Engineer: The target is Mu-like prophage protein gp37 from Nitrosomonadales: MLAELEAGLVSMLTQSALKQKLAKVDTLPDLDGDNLISRLAAEAPAVYVVAGTSYRVADSALTVPFALACVARNARGHEDARRGDGKVIGMYQMIEAVIGLADNGRAGGCLWRVSGVDFMSDDKLARAGLTVGVVRIETTVGMPAALDEAALADLADFSTLRTDYDIPPHVSATEHGKWSGDPQDLSSTAPELQDTIQLQP

The starting design is a 77-residue minibinder: MKLKLIDSEIYPRKGKKEYKVRLVYEVDDDEDLIANNDFPSIKKPKKSKKKLIKIAKNHVISILKEYYKIKGIKIEL

This is the structural model for those sequences.
């Protein structure tokens, strides 16, 4: 469900006429602050799909928030980044286009509503020549079904192998004997070497 | 240093799908080195018991080669 909503929003943007005016449409990169800003500067003008964090539950329904981050850059200044310069799309133009696409728009099999617009103010963005506006959107869906065991069974199991080693020279024949017995009694012993590895599915 | 595998056994650890593989190596025709390999729960049969022993053997030898390499000792199998 959530993956389909995210992919649907990306598809709505990439299939629109707005796409031709953008260098990038994608989900927001998972980068730290300075690396993120460098990426945004390199990819502007762009719109990013961002999962929201404030879900609401009422009457067996889930209200799902997303954000569409509109990122503009212009080497000639922030006014041109906001307004555009007649050749390169500005942040205000992106916001207006995104509102038009998203409000009462269909994506991921759901009907979306614009719930707000925010403008980002940050010294690092400003120093990078970036102007960022965010269109918040939401849709309401039915609560997720019970655990889909069939879908989970198709995924690879996460598996960890643990290995303990009793390595010569043995300082205590009694302690070594606990390892060589049948059954073993390791309740009071410690291995000389221990490792863990992840088994590949 | 000479390692000779002299015993390998597999038996249940906590349930039908959790296994321990015990490997016993004779070191330089003298003392025994013992490795206990505790495999996790296998929700779907992906591997036979014979394959679990193979995985354990390959893993243990790889680790022992590194352990003794740090000590300046070359393993002979």
């Amino acid at each position: 469900m959530l993956a389909e909503l995210e992919a649907g929003l990306v598809s709505m943007l990439t299939q629109s006429a707005l796409k031709q005016k953008l260098a990038k449409v994608d989900t927001l990169p998972d980068l730290d602050g300075d690396n993120l800003i460098s990426r945004l500067a390199a990819e502007a003008p762009a719109v990013y799909v961002v999962a929201g964090t404030s879900y609401r539950v009422a009457d067996s329904a889930l209200t799902v928030p997303f954000a569409l981050a509109c990122v503009a850059r212009n080497a000639r200044g922030h006014e041109d980044a906001r307004r555009g310069d007649g050749k390169v799309i500005g942040m205000y133009q992106m916001i207006e286009a995104v509102i038009g696409l998203a409000d009462n728009g269909r994506a991921g099999g759901c009907l979306w509503r614009v719930s707000g617009v925010d403008f980002m103010s940050d010294d690092k963005l400003a120093r990078a020549g970036l102007t960022v506006g965010v269109v918040r959107i939401e849709t309401t869906v039915g609560m997720p079904a019970a655990l889909d065991e069939a879908a989970l069974a198709d995924l690879a199991d996460f598996s960890t192998l643990r290995t303990d080693y009793d390595i010569p020279p043995h300082v205590s024949a009694t302690e070594h004997g606990k390892w060589s017995g049948d059954p073993q009694d390791l309740s009071s012993t410690a291995p000389e070497l221990q490792d863990t590895i992840q088994l590949q599915p | 240093m000479k390692l000779k595998l002299i015993d390998s056994e597999i038996y249940p650890r906590k349930g039908k799908k959790e296994y321990k593989v015990r490997l016993v190596y004779e070191v330089d025709d003298d003392e025994d080195l013992i490795a206990n390999n505790d495999f996790p729960s296998i929700k779907k049969p992906k591997k036979s018991k014979k394959k679990l022993i193979k995985i354990a053997k390959n893993h243990v030898i790889s680790i022992l080669k590194e352990y003794y390499k740090i000590k300046g000792i070359k393993i002979e199998l």

How does it sit?

Analyst: Every structure and effect here is predicted, with no binding measurements behind it. The binder's third strand pairs with the target's strand from Arg162 to Asp166. Its helix lies alongside, with His59, Val60, Ile63, Leu64 and Tyr67 covering a patch around the target's Leu161, Tyr165 and Ile167. Each variant is compared with the parent, the best design so far, and replaces it only by improving on it.

Engineer: What happens with Phe39Tyr and Tyr67Leu?

Analyst: The variant scores far below the parent, with no reliable pose. Phe39 normally touches the target's Leu161 and Leu199, and Tyr67 its Ile167 and Leu193. A hydroxyl among leucines or the loss of a broad ring could each be costly.

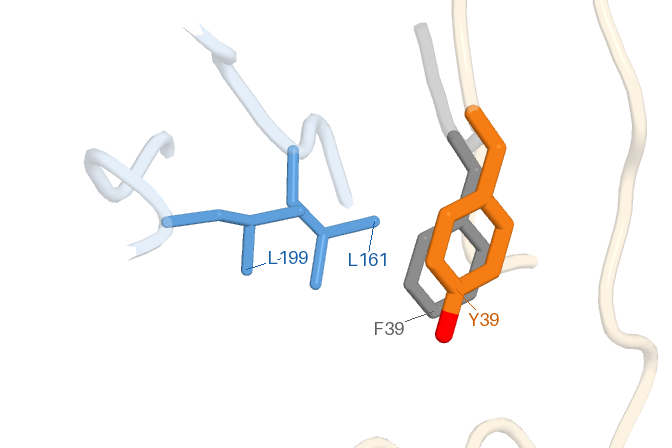
Phe39Tyr overlaid on the parent's pose near target Leu161 and Leu199, with old side chains gray, new ones orange and target residues blue. Dashes in these pictures mark polar contacts in a single prediction; the discussion ignores those that don't recur across predictions.

Engineer: And Pro40Lys with Pro45Ser?

Analyst: This is a better predicted binder and becomes the parent. Pro40 only rests against the target, whereas Lys40 makes backbone hydrogen bonds with its Ser159 and Thr160. Proline lacks an amide hydrogen, so replacing it plausibly extends the strand pairing. Ser45, in a loop, grazes the target's Asp157 and may contribute too. Binder Phe39 trades Leu199 for Leu155 and Phe158, and binder Tyr19 also reaches Phe158.

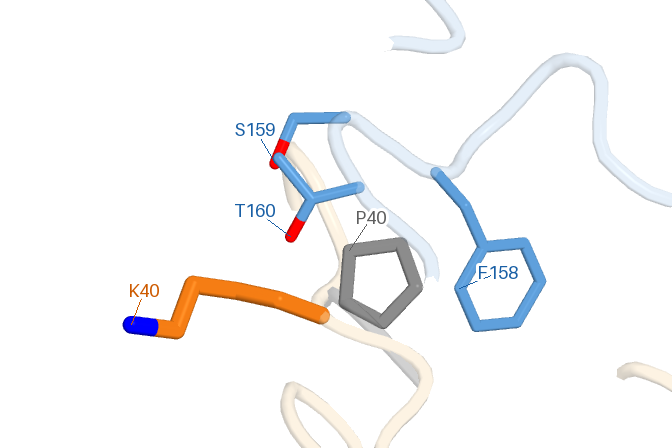
Pro40Lys beside target Phe158, Ser159 and Thr160, with the old binder overlaid on the new pose.

Engineer: How about Phe39Leu and Val60Ser?

Analyst: They are computed to be strongly unfavorable, and the binder has no dependable placement. Phe39 sits among the target's Leu155, Phe158 and Leu161, and Val60 against its Tyr165. A smaller side chain at one site and a polar one at the other probably thin the hydrophobic contact.

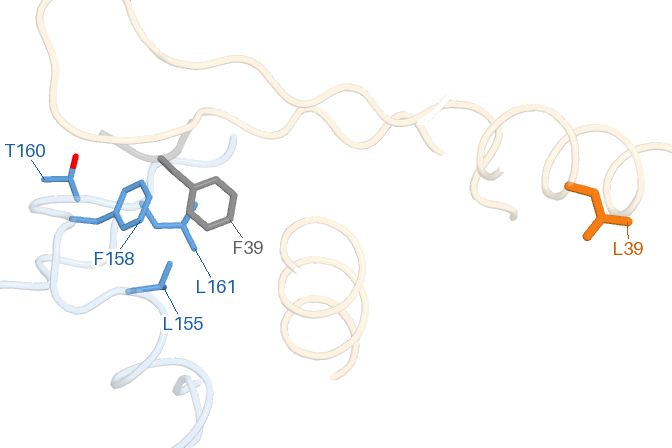
Phe39Leu on the parent's pose, near target Leu155, Phe158 and Leu161.

Engineer: What do Ile34Glu and Lys43Tyr do?

Analyst: The variant is expected to be a much weaker binder, and its pose is uncertain. Ile34 lies against the target's His176, Trp179 and Ser180 while pairing with the backbone of Asp166. A carboxylate seems ill suited between a tryptophan and an aspartate. Lys43 only brushes the target's Asp157, though its mutation cannot be cleared.

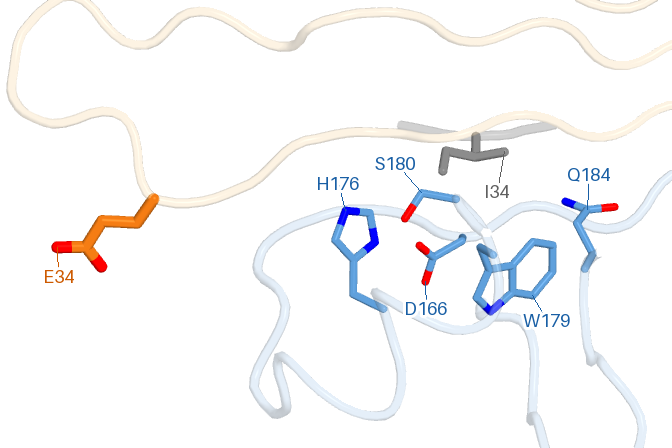
Ile34Glu on the parent's pose, near target Asp166, His176, Trp179 and Ser180.

Engineer: Take Arg22Glu with Asn37Phe.

Analyst: That pair is far inferior by the score, with no trustworthy pose. Arg22 hydrogen-bonds to the backbone of the target's Trp179 and Gly181, and Asn37 to its Thr163. Glutamate cannot donate to carbonyls and a phenyl ring cannot replace an amide, so both polar links are probably lost.

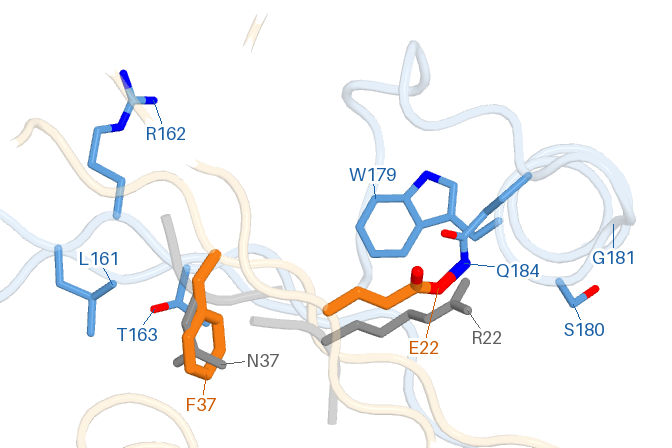
Arg22Glu and Asn37Phe with target Thr163, Trp179 and Gly181.

Engineer: What about Asp38Thr and Glu66Phe?

Analyst: This variant is expected to be a stronger binder and takes over as parent. In the helix, Glu66 touches the target's Met143 and Pro144, while Phe66 adds Leu62 and Val141, a nonpolar patch that should suit a ring better than a charge. Thr38 keeps the backbone pairing with target Arg162, and threonine generally favors strands. Either mutation may help.

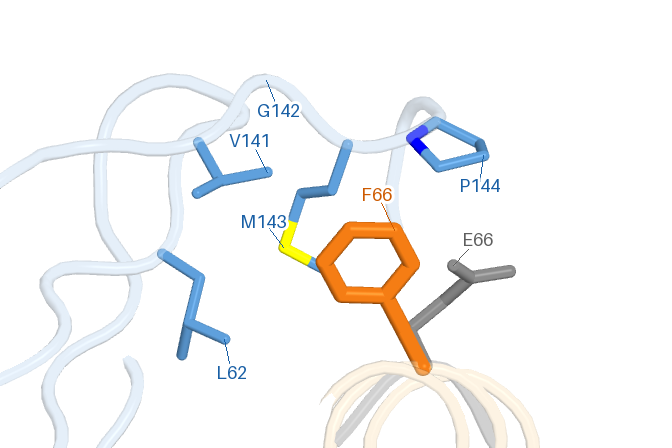
Glu66Phe against target Leu62, Val141, Met143 and Pro144.

Engineer: And Lys40Gly with Phe66Glu?

Analyst: It scores well below the parent. Glu66 makes no lasting contact with the patch the ring covers. Gly40 pairs with the target's Thr160 but not Ser159, and binder Tyr19 and Phe39 both leave target Phe158. Glycine's flexibility may loosen this end of the strand, so the drop need not come from position 66 alone.

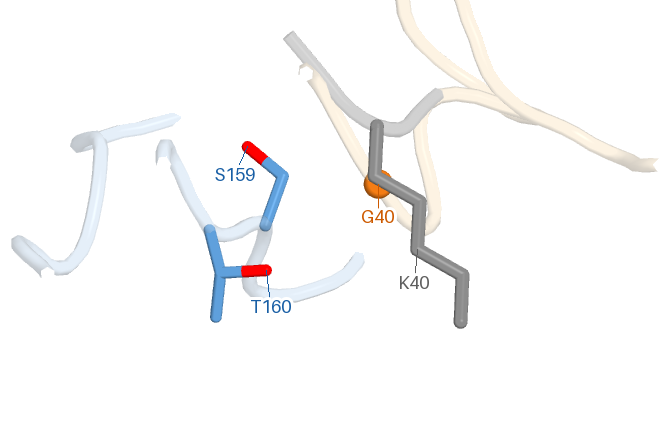
Lys40Gly beside target Ser159 and Thr160.

Engineer: How do Arg13Lys and Lys47Arg fare?

Analyst: They score about level with the parent, which stays. Both are in loops and keep their charge. Position 13 loses a glancing contact with the target's Leu186. Arg47 exchanges a salt bridge to target Asp154 for a hydrogen bond to its backbone and touches Phe158, apparently an even trade.

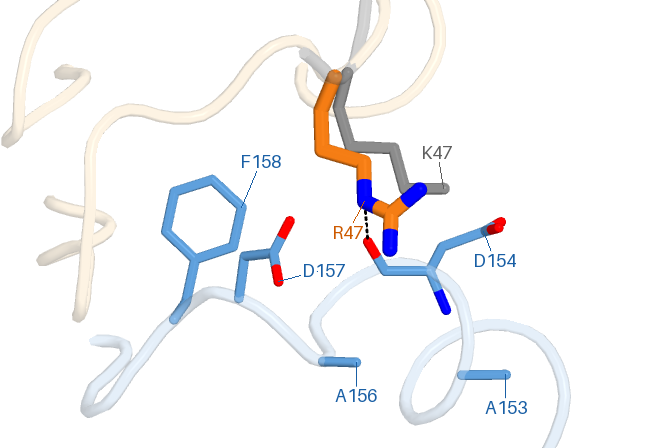
Lys47Arg near target Asp154 and Phe158.

Engineer: What comes of Lys40Ser and Ile70Leu?

Analyst: A poorer predicted binder. Ser40 keeps the backbone bonds of Lys40, yet neighboring Ser41 and Ile42 lose theirs to the target's Asp157. Leu70 still touches target Met1 and Leu62, but loses the packing on Leu2 and the backbone bond to Met1. Either region could account for the decline.

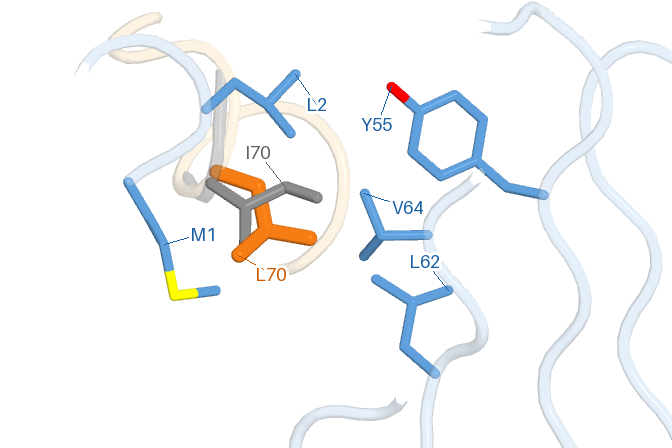
Ile70Leu near target Met1, Leu2 and Leu62.

Engineer: And Glu31Gln with Leu52Trp?

Analyst: These are computed to be unfavorable. Gln31 meets the target's Pro168 and His170 as glutamate does, and Trp52 meets its Phe158 as leucine does. Binder Ser41 loses a hydrogen bond to target Asp157, but otherwise the contacts leave the result unexplained.

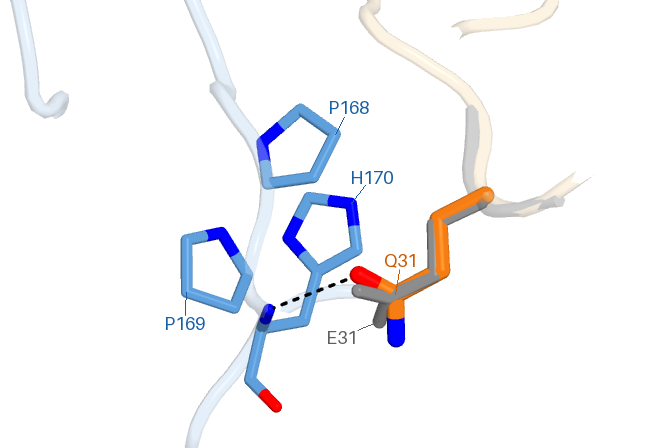
Glu31Gln beside target Pro168 and His170.

Engineer: What about Arg22Gln and Ile34Tyr?

Analyst: The variant is comparable by the score, so the parent stands. Gln22 hydrogen-bonds to the target's Gln184 instead of the Trp179 and Gly181 backbone. Tyr34 loses target His176 but keeps Trp179, Ser180 and the pairing with Asp166. Both sites seem to accept these neutral replacements, whereas each glutamate comes with a large drop.

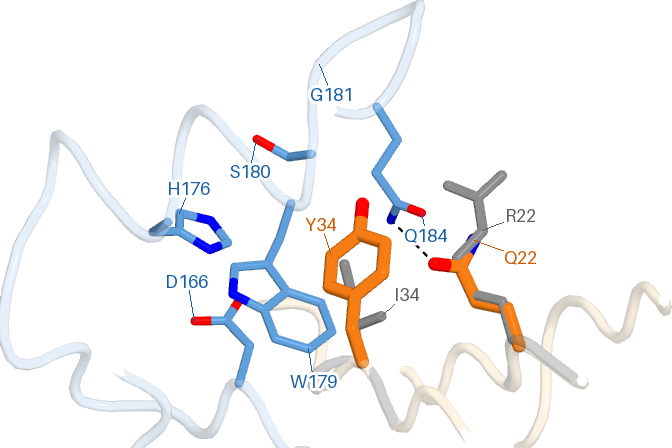
Arg22Gln and Ile34Tyr near target Trp179, Ser180, Gly181 and Gln184.

Engineer: How do Tyr19Trp and Ile42Phe compare?

Analyst: They are computed to be roughly neutral and are not kept. Trp19 preserves the contact with the target's Phe158. Phe42 touches only target Ser159, giving up isoleucine's contacts with Asp157, Phe158 and Gln200. The contacts don't show why that costs so little.

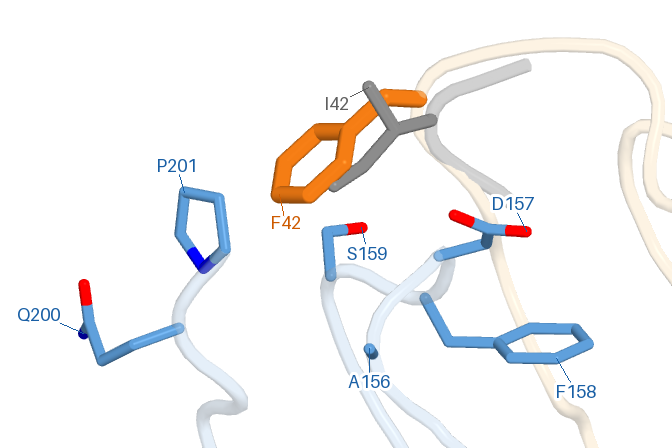
Ile42Phe near target Asp157, Phe158, Ser159 and Gln200.

Engineer: And Lys43Asn with His59Leu?

Analyst: This is a far poorer predicted binder, without a credible pose. His59 nestles against the target's Leu147, Leu161 and Ile197 and hydrogen-bonds to its Asp195. Leucine offers the nonpolar surface but not that bond. Lys43 has little contact, making position 59 the likelier cause, although both variants that replace Lys43 fall sharply.

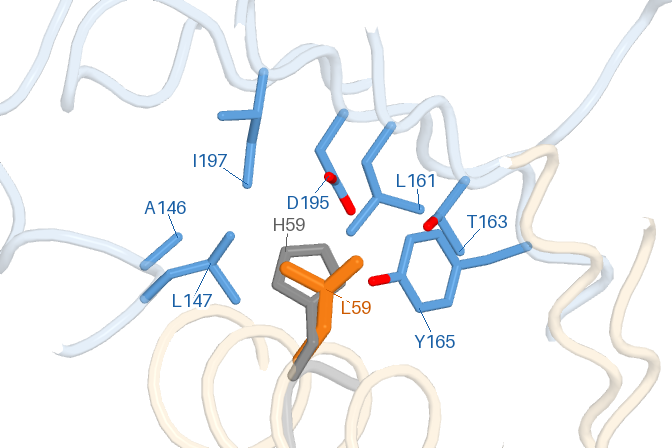
His59Leu on the parent's pose, near target Leu147, Leu161, Asp195 and Ile197.

Engineer: What happens with Thr38Trp and Phe39Tyr?

Analyst: The variant scores far below the parent. Trp38 keeps the pairing with the target's Arg162 and adds contacts with Asp164 and Leu186. Tyr39, however, leaves target Leu155 and Phe158 for Leu199, and binder Lys40 loses its bonds to Ser159. The hydroxyl may fit this pocket badly, as both Tyr39 variants suggest, though neither isolates it.

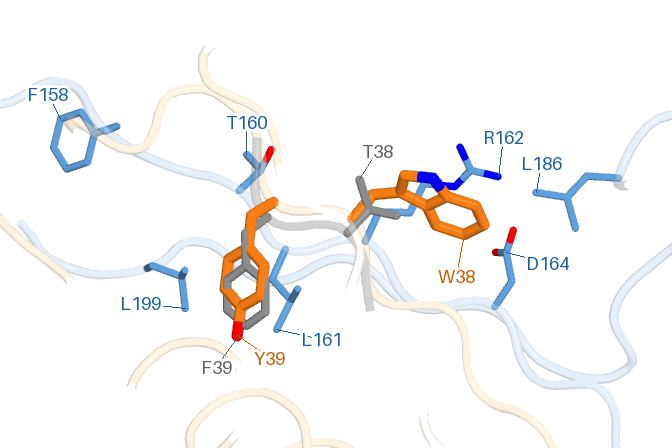
Thr38Trp and Phe39Tyr near target Phe158, Leu161, Asp164, Leu186 and Leu199.

Engineer: Consider Lys40Leu and His59Lys.

Analyst: That variant is expected to be a much weaker binder, with no convincing placement. Leucine could in principle keep Lys40's backbone bonds to the target's Ser159 and Thr160. Lysine at 59 might reach target Asp195, but would put a charge among nonpolar side chains. Histidine's combination of ring and hydrogen bond may be what matters.

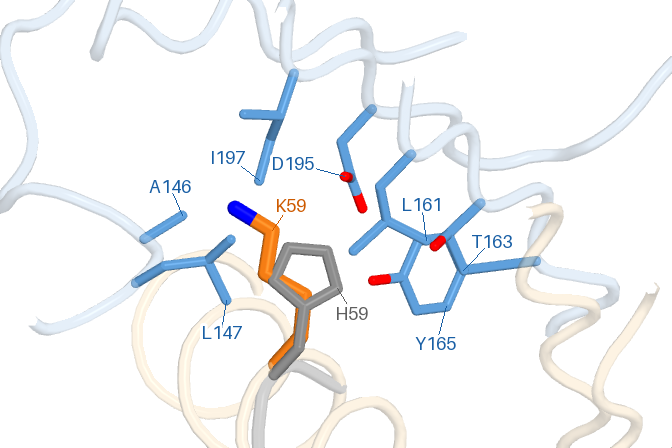
His59Lys on the parent's pose, near target Leu147, Leu161, Asp195 and Ile197.

Engineer: How about Val60Leu and Tyr68Phe?

Analyst: They score about the same as the parent, which remains. Leu60 rests on the target's Tyr165 as valine does, and Phe68 turns a light touch on its Ile167 into packing. Given the Val60Ser variant, position 60 seems to need a nonpolar side chain more than an exact size.

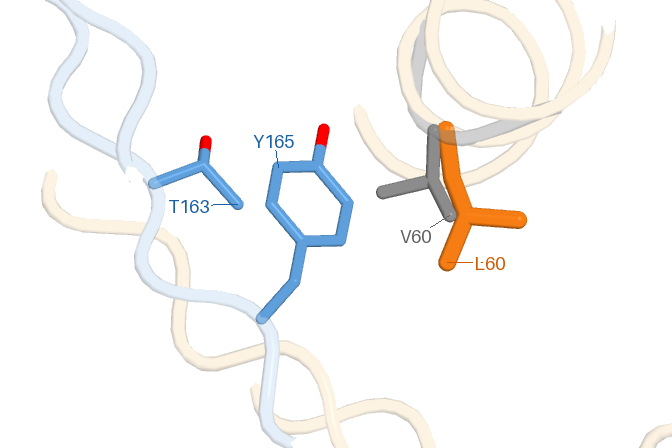
Val60Leu beside target Thr163 and Tyr165.

Engineer: And Leu33Arg with Ile63Val?

Analyst: The pair is greatly inferior by the score, and the binder shifts. Leu33 covers the target's Ile167 and Pro168, whereas Arg33 merely skims nearby polar residues. The shorter Val63 keeps target Tyr165 but loses Asp195. Reduced packing on both strand and helix probably lets the binder slip.

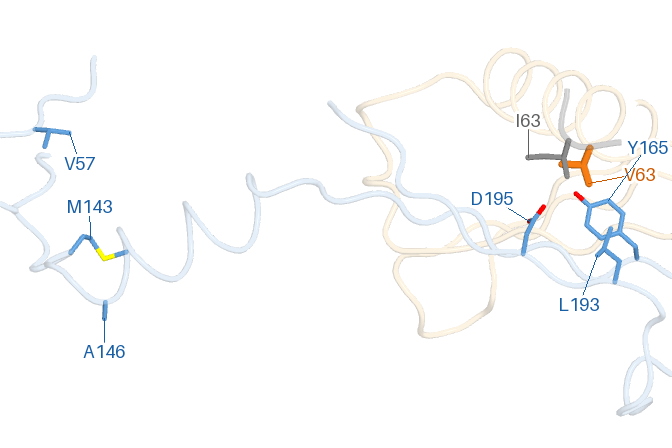
Ile63Val near target Tyr165 and Asp195.

Engineer: What do Phe39Glu and Ile42Ala give?

Analyst: They are computed to be very unfavorable, and no reliable pose emerges. Glu39 would put a charge where the ring meets the target's Leu155, Phe158 and Leu161. Ala42 removes most of a side chain lying along target Asp157 to Ser159. Since the Phe42 variant loses many of those contacts at little cost, position 39 is the stronger suspect.

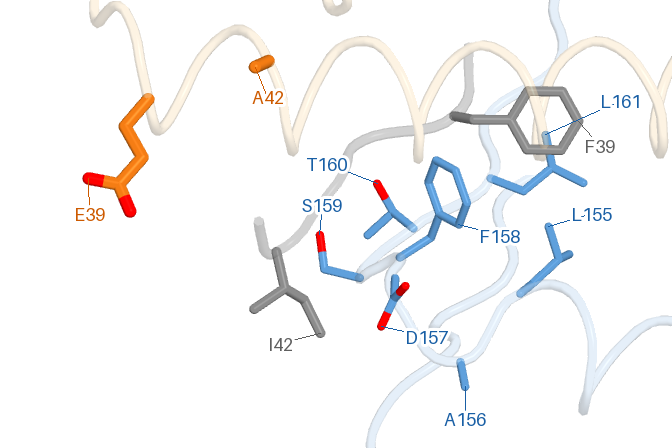
Phe39Glu and Ile42Ala on the parent's pose, near target Leu155, Asp157, Phe158 and Leu161.

Engineer: Which design is best overall?

Analyst: The one carrying Asp38Thr, Pro40Lys, Pro45Ser and Glu66Phe. It scores far above the start, and its predicted interface is confident. Its sequence is: MKLKLIDSEIYPRKGKKEYKVRLVYEVDDDEDLIANNTFKSIKKSKKSKKKLIKIAKNHVISILKFYYKIKGIKIEL

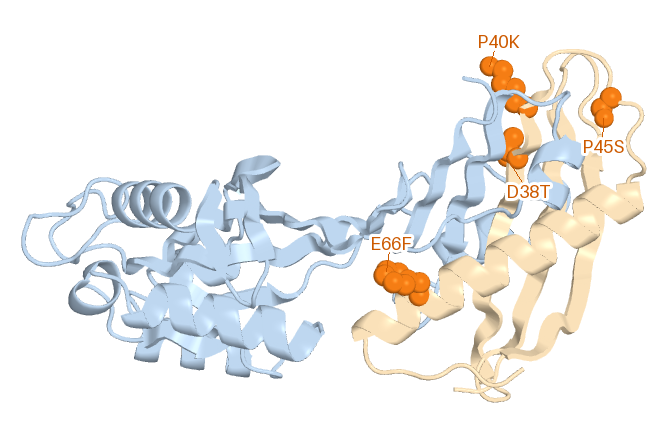
The final complex, with the target pale blue, the binder pale orange and side chains that differ from the start as orange spheres.

Engineer: So what does this target want from a binder?

Analyst: The predictions favor a long strand pairing, with binder positions 34 to 42 running along the target from Asp166 to Asp157. On that strand they favor Leu33, isoleucine or tyrosine at 34, Asn37 for target Thr163, threonine at 38, phenylalanine at 39, and lysine at 40 over proline or glycine. On the helix they favor His59 for target Asp195, valine or leucine at 60 and isoleucine at 63 over target Tyr165, phenylalanine at 66 for the patch around target Met143, and retaining Tyr67 and Ile70.

They argue against charges at the packing positions 33, 34, 39 and 66, glutamate at 22, serine at 60, and replacing Phe39 or His59. Extra bulk alone brings no predicted gain at 19, 42 or 52. Because the mutations all come in pairs, each single-position preference remains an inference.